Designing a minibinder against DinB

The target is damage-inducible protein DinB, from Bacillaceae.

Target sequence: MKRTAKIFNYHAWSTDKLLRYIEKEVPDTFSAEINSVFPSIKDTFQHQYEVDCLWYGRMNNNFHIEEGSLSSPQDYRNAFQALHQEIERFISESYDFNREVRYSTSTGEEFTNNEEELLQHLVNHGTYHRGNISAMLRQQGYAGHSTDYIYYLRELEG

Starting binder: MRRLTRAEQRRRARALVARVLRERPDLRDQREIRVYAPRRSISKEVLYEFARLYREETGTTVALDF

Predicted complex (target, then binder):
């Protein structure tokens, strides 16, 4: 498995793992208002979903219209699984991530970056916000749920 | 869910064209783009009209994925 595929598989694994934990063990925390970067855990996952779509769309010339009625952890699990399966397929069909990706921001400013770096950014961004989610769980009086990369590697070994 | 009138369908399709052009101006230069649309949130009638209007405006073909 290529390194790029492995780090993205981690991103998908950690996203689903944290959502499953919340759904199963602490579902009332998901939409609760919190004085943080985003107003709730749900809003934080919504942000991750939108950014995942944005970077994937920039790399593969596509556009995702957001789901207008995502509300439960299961809704987000379904949405992320569908999106991440598409990205995993895109990665598996790619032979070279060394190509340059040109994109424009909504203000019209143009940038060019290496595709492998953009995939890394997508993964880093998700990891950053799942850290925020762990803090939000703590603020609500619950233990965080670890999604550190080392736990993913240990799961791969069985 | 209430069915949209034809006028409402056209209005939403035009809004979607404007949104894509604003948010993703980089897509304008492509021969074909793929648009992923959740079936529960947007009717097929709106999406087909969007694809027609987008092609008319840009020359770009839209492949819809449901």
């Amino acid at each position: 498995m290529k390194r790029t595929a492995k780090i993205f598989n981690y991103h998908a694994w950690s996203t689903d793992k944290l959502l499953r934990y919340i759904e199963k063990e602490v579902p009332d925390t998901f939409s609760a208002e919190i004085n943080s970067v985003f107003p709730s855990i749900k809003d934080t996952f919504q942000h991750q979903y939108e950014v995942d779509c944005l970077w994937y769309g920039r790399m593969n010339n596509n556009f995702h219209i957001e789901e207008g009625s995502l509300s439960s952890p299961q809704d987000y699990r379904n949405a992320f699984q569908a999106l991440h399966q598409e990205i995993e397929r895109f990665i598996s069909e790619s032979y070279d991530f060394n190509r340059e990706v040109r994109y424009s921001t909504s203000t019209g400013e143009e940038f060019t970056n290496n595709e492998e770096e953009l995939l890394q950014h997508l993964v880093n961004h998700g990891t950053y916000h799942r850290g925020n989610i762990s803090a939000m769980l703590r603020q609500q009086g619950y233990a965080g749920h670890s999604t550190d990369y080392i736990y993913y590697l240990r799961e791969l070994e069985g | 869910m209430r069915r949209l009138t034809r006028a409402e369908q056209r209005r939403r399709a035009r809004a979607l064209v404007a949104r894509v052009l604003r948010e993703r101006p980089d897509l304008r230069d492509q021969r074909e783009i793929r648009v992923y649309a959740p079936r529960r949130s947007i009717s097929k009638e709106v999406l087909y009209e969007f694809a027609r209007l987008y092609r008319e405006e840009t020359g770009t073909t839209v492949a819809l994925d449901f």

Every structure and outcome here is a computer prediction, not a laboratory result.

1. We begin with L27Y and Y36W. The binder's L27 rests against target N61, while Y36, on its first strand, touches N62, H64 and E86 and forms backbone hydrogen bonds with F63 and I65. Predicted effect on the binder's hold: much looser. No reliable bound arrangement emerges. Either larger ring might crowd the interface, so we keep the starting design.

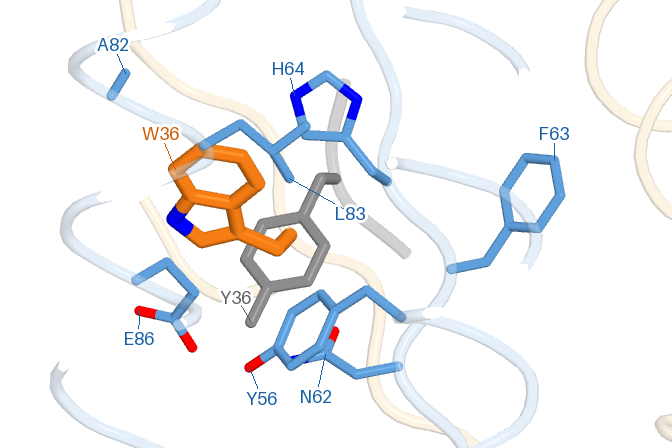
Y36W near target N62, H64 and E86, with the old side chain gray, the new one orange and target residues blue. Dashes in these pictures mark polar contacts in a single prediction; the text counts only contacts that most of the models share.

2. Next come L16M and R19K, in the first helix. L16 touches target I65; R19 lies against F63 and forms a salt bridge with E66. Once both are introduced, the binder is expected to be far weaker. It has no convincing placement, suggesting that shape matters here even when hydrophobicity and charge are preserved.

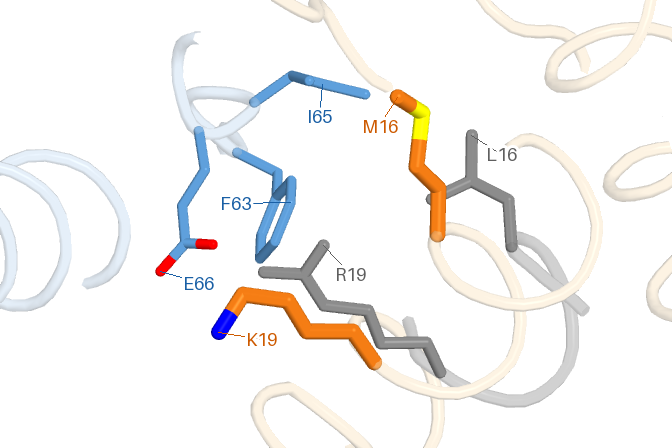
L16M and R19K beside target F63, I65 and E66.

3. This candidate combines R34T and R40G. R34 pairs its backbone with target N61 and F63, and R40, in a loop, has no lasting contact. Upon these mutations, the complex is predicted to form more readily. T34 keeps the pairing and G40 stays free, so contacts do not explain the gain. Threonine's liking for strands or glycine's freedom to turn may help. Both mutations enter the best design so far.

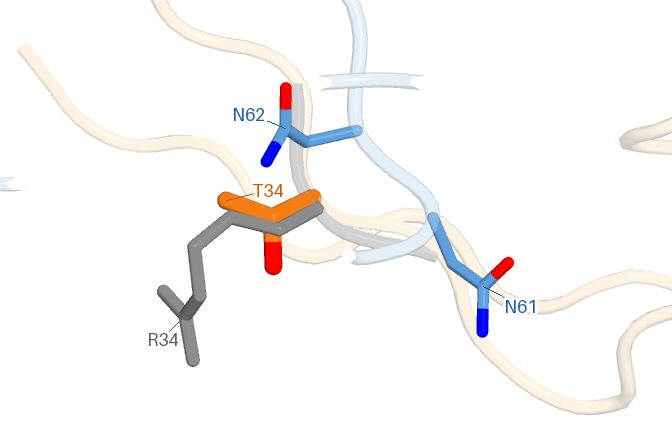
R34T beside target N61 and N62.

4. Now take R24E with L27F. The binder's R24 hydrogen-bonds to the backbones of target G57 and N62 and touches F63, despite the like charge of nearby R58; L27 meets N61. Effect on the modelled hold: much looser. The binder finds no dependable position. Glutamate might seem suited to R58, but it cannot donate arginine's hydrogen bonds, and F27 may also contribute.

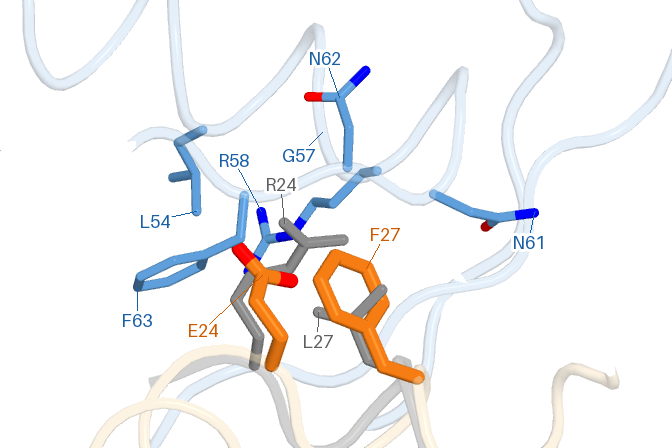
R24E and L27F near target G57, R58, N61, N62 and F63.

5. We try Y36I alone, where the tyrosine currently touches target N62 and H64 and pairs with F63 and I65. With isoleucine, predicted binding is about as strong as before. All those contacts survive, so the ring seems dispensable. We retain tyrosine for now.

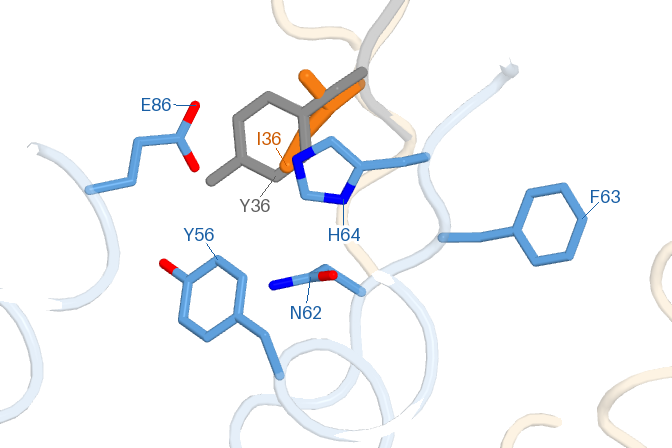
Y36I near target N62, F63 and H64.

6. Here D26N accompanies Y36W. D26, in the second helix, sits against target Y103 and S104, and Y36 against N62 and H64. In the prediction, the complex forms far less readily. No trustworthy arrangement appears. Tryptophan has now featured in two such losses, which makes its bulk suspect, though neither candidate isolates it.

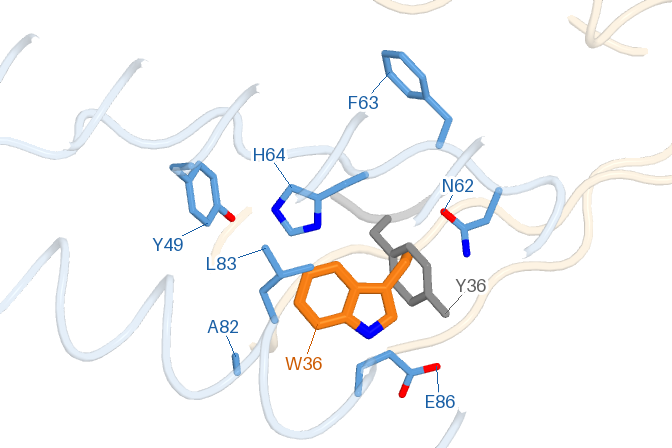
Y36W near target N62, H64 and E86.

7. Y36I returns with L47A. Y36 lies on target N62 and H64, while L47, in the third helix, only grazes I65. Effect on the computed hold: tighter. I36 preserves the strand contacts and A47 loses touch with the target, but the binder's G40 gains a backbone bond with G68, and its S41 settles against I65. Since Y36I alone changed little, the gain points to L47A or the combination, perhaps by giving that loop room. We carry both forward.

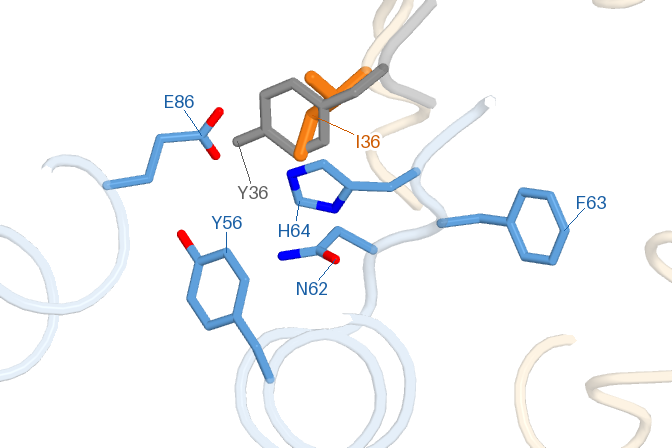
Y36I beside target N62, F63 and H64.

8. Consider R19N and R39Y. R19 contacts target F63 and E66, whereas the loop residue R39 brushes E67. With both in place, the binder is predicted to be much weaker. N19 loses the salt bridge and scarcely reaches F63, Y39 makes no stable contact, and the binder's D26 and L27 slip off S104 and N61. A new bridge from R12 to target E67 evidently cannot compensate. Removing positive charges beside these target glutamates is a plausible cost.

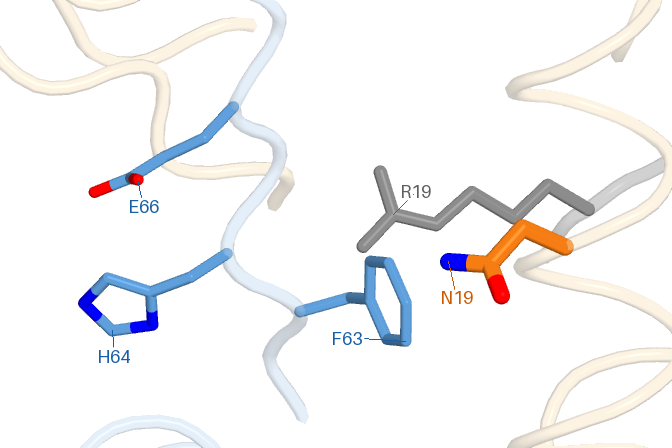
R19N near target F63, H64 and E66.

9. The next candidate carries D26E and I36L. D26 touches target Y103 and S104; I36 touches N62 and H64. After these mutations, the modelled complex forms less readily. L36 keeps its contacts, but E26 retains only Y103, and the binder's Q30 loses its hydrogen bond to N61. The longer acid may displace the second helix, or leucine may suit the strand less well.

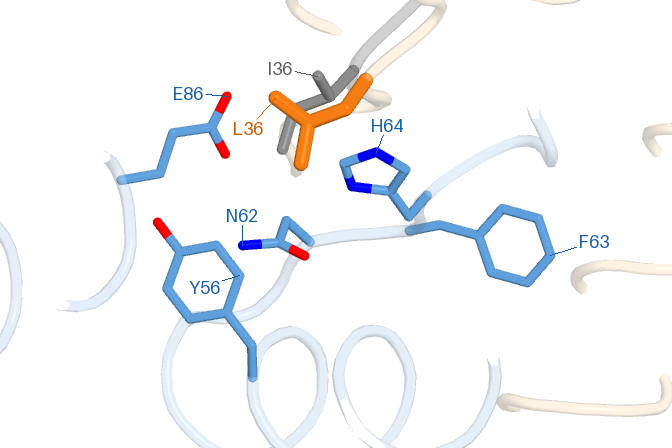
I36L near target N62, F63 and H64.

10. We turn to P25K and L27V, in the second helix, where P25 meets target S104 and L27 meets N61. Predicted effect on the hold: looser. K25 bonds to the backbone of S106 and touches G108, and V27 shifts to F63. Meanwhile, the binder's L16 leaves I65, and R19 leaves F63 and E66. The binder seems to shift, gaining contacts at the edge at the first helix's expense.

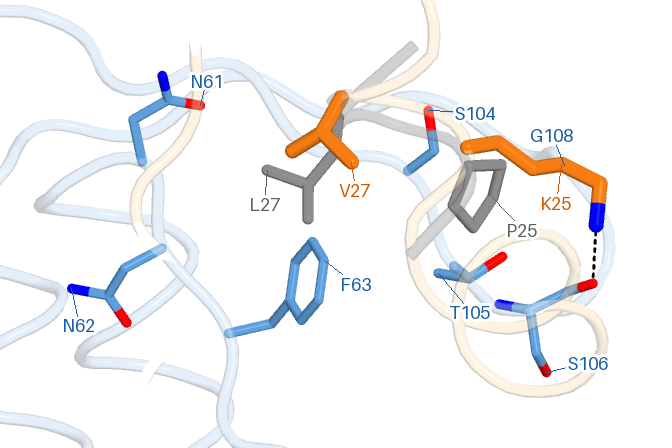
P25K and L27V near target N61, F63, S104, S106 and G108.

11. S41G removes a loop side chain that rests on target I65. Once it is introduced, expected binding becomes far weaker. G41 only skims I65 and E67. Serine probably supplies both a close fit and some restraint on a loop that already has glycine at position 40.

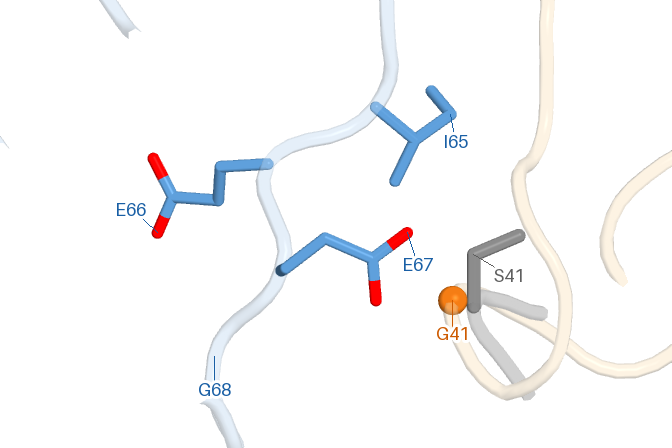
S41G beside target I65, E66, E67 and G68.

12. D26S shortens the residue lying against target Y103 and S104. Upon this mutation, the complex is computed to form much less readily. S26 hardly reaches S104, and the binder's distant loop rearranges, with S41 trading I65 for E66 and E67, and G40 releasing G68. Aspartate itself seems to matter, perhaps through its size and a charge that suits the start of a helix.

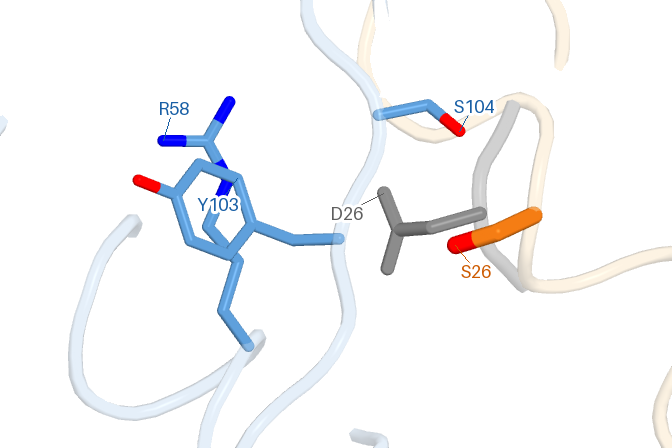
D26S near target R58, Y103 and S104.

13. Now we pair I36A with G40Q. I36 covers target N62 and H64, and G40 bonds to G68 through its backbone. Effect on the predicted hold: much looser. The binder has no credible placement. Alanine offers little packing surface, and glutamine may restrict the turn; we cannot separate the two.

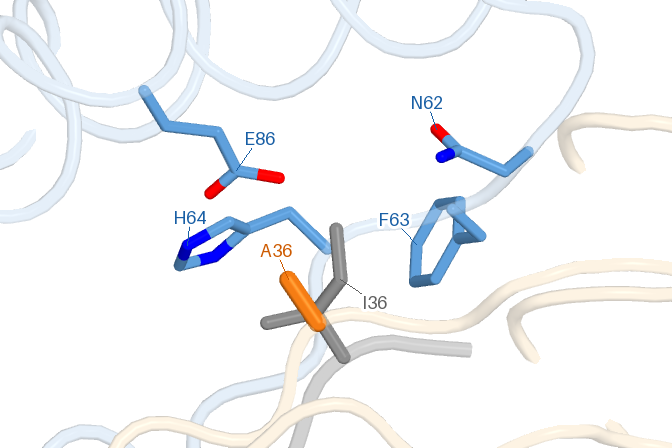
I36A near target N62, F63 and H64.

14. F50L changes a third-helix residue with no sustained target contact. With leucine there, the binder is predicted to bind more tightly. L50 merely brushes target I65, but the binder's R12 gains a salt bridge with E67, D29 gains one with R102, and E23 touches F63. The R19 bridge to E66, the P38 contact with E67 and the G40 bond to G68 disappear. The benefit is probably indirect, through repacking within the binder. This becomes the best design so far.

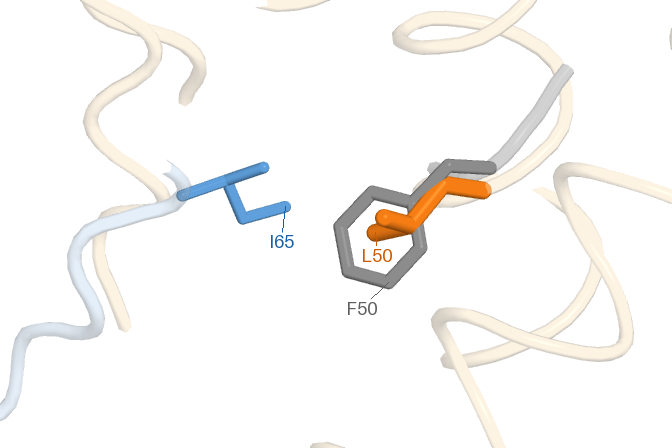
F50L near target I65.

15. This candidate has E23Y and P38Y. E23 lies against target F63, while P38 lightly touches I65 and E66. With these mutations, the complex is expected to form far less readily. Y38 bonds to the backbone of I65 and contacts E66, L70 and A79, but Y23 leaves F63 and only grazes S106. The binder's D29 also loses its bridge to R102. Those losses, or the loss of proline's rigidity, may outweigh the added surface.

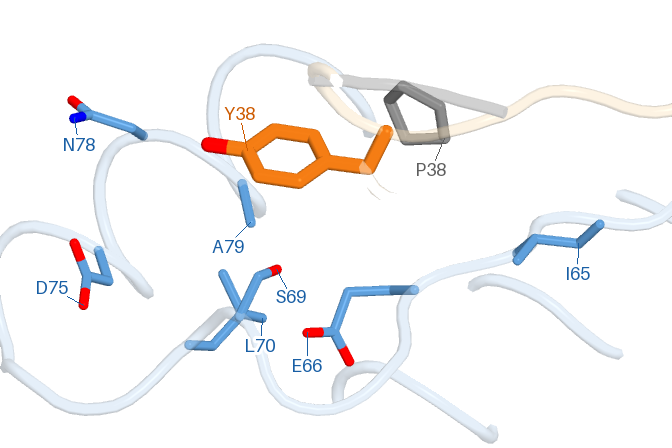
P38Y near target I65, E66, L70 and A79.

16. I36V trims the side chain touching target N62 and H64. Effect on the modelled hold: looser. V36 keeps its backbone pairing and H64, but no longer reaches N62, which the binder's T34 now touches. Its E23 leaves F63, and S41 exchanges its hydrogen bond to I65 for simple packing. Valine suits strands, yet seems too small here.

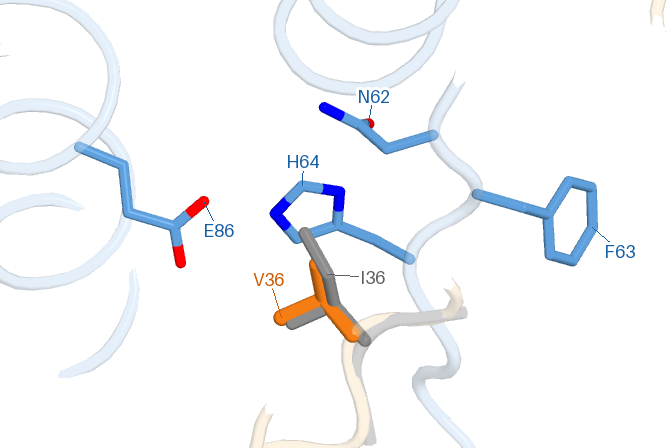
I36V beside target N62, F63 and H64.

17. R24Y replaces the arginine that bonds to the backbones of target G57 and N62 and lies against R58 and F63. With tyrosine, predicted binding is far weaker. No reliable complex emerges. As glutamate also fared poorly here, albeit alongside L27F, arginine's reach and hydrogen bonding probably outweigh any repulsion from R58.

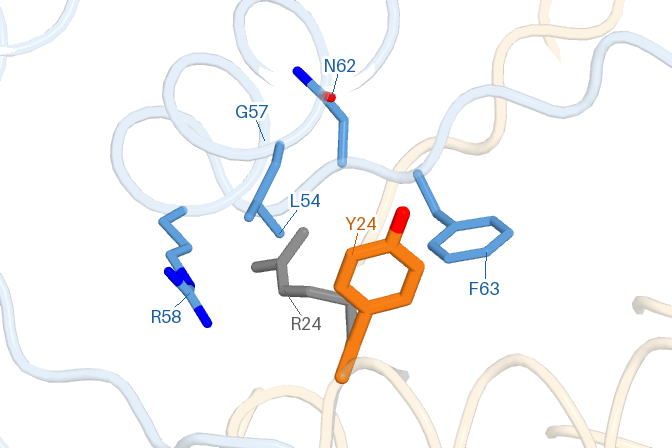
R24Y, laid onto the earlier design's pose, near target G57, R58, N62 and F63.

The best design overall is candidate 14, carrying R34T, Y36I, R40G, L47A and F50L. It is predicted to bind far better than the starting design, with a confidently modelled interface.

Final binder: MRRLTRAEQRRRARALVARVLRERPDLRDQREITVIAPRGSISKEVAYELARLYREETGTTVALDF

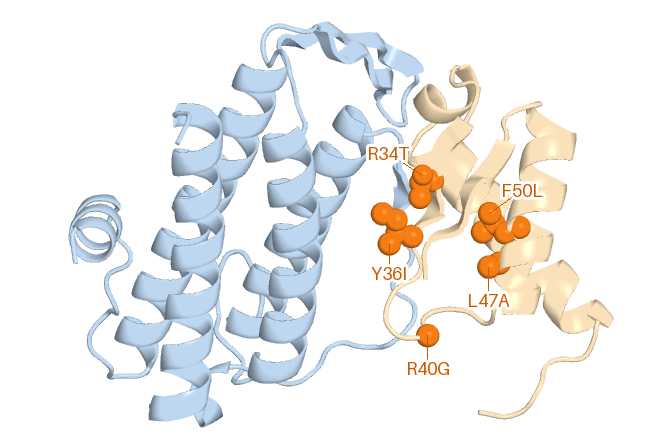
The final complex, with the target pale blue, the binder pale orange and side chains that differ from the start as orange spheres.

So what does DinB want? The predictions favor a binder strand, at positions 34 to 36, that pairs with the backbone of target N61, F63 and I65. At position 36, isoleucine and tyrosine do about equally well, and valine does worse. Around that strand, the binder's L16, V35 and I42 give target I65 hydrophobic partners, while R19, V20, E23 and R24 cover F63.

The predictions also favor keeping the binder's R24 for backbone hydrogen bonds, D26 against Y103 and S104, and S41 beside I65. Its R12, R19 and R39 offer positive charge to target E66 and E67, and D29 answers R102. Smaller side chains at binder positions 47 and 50 appear helpful, probably indirectly.

They disfavor tyrosine at 24, serine at 26 and glycine at 41, each tested alone. Added aromatic bulk at 23, 27, 36, 38 or 39 is also suspect, though seen only in combinations.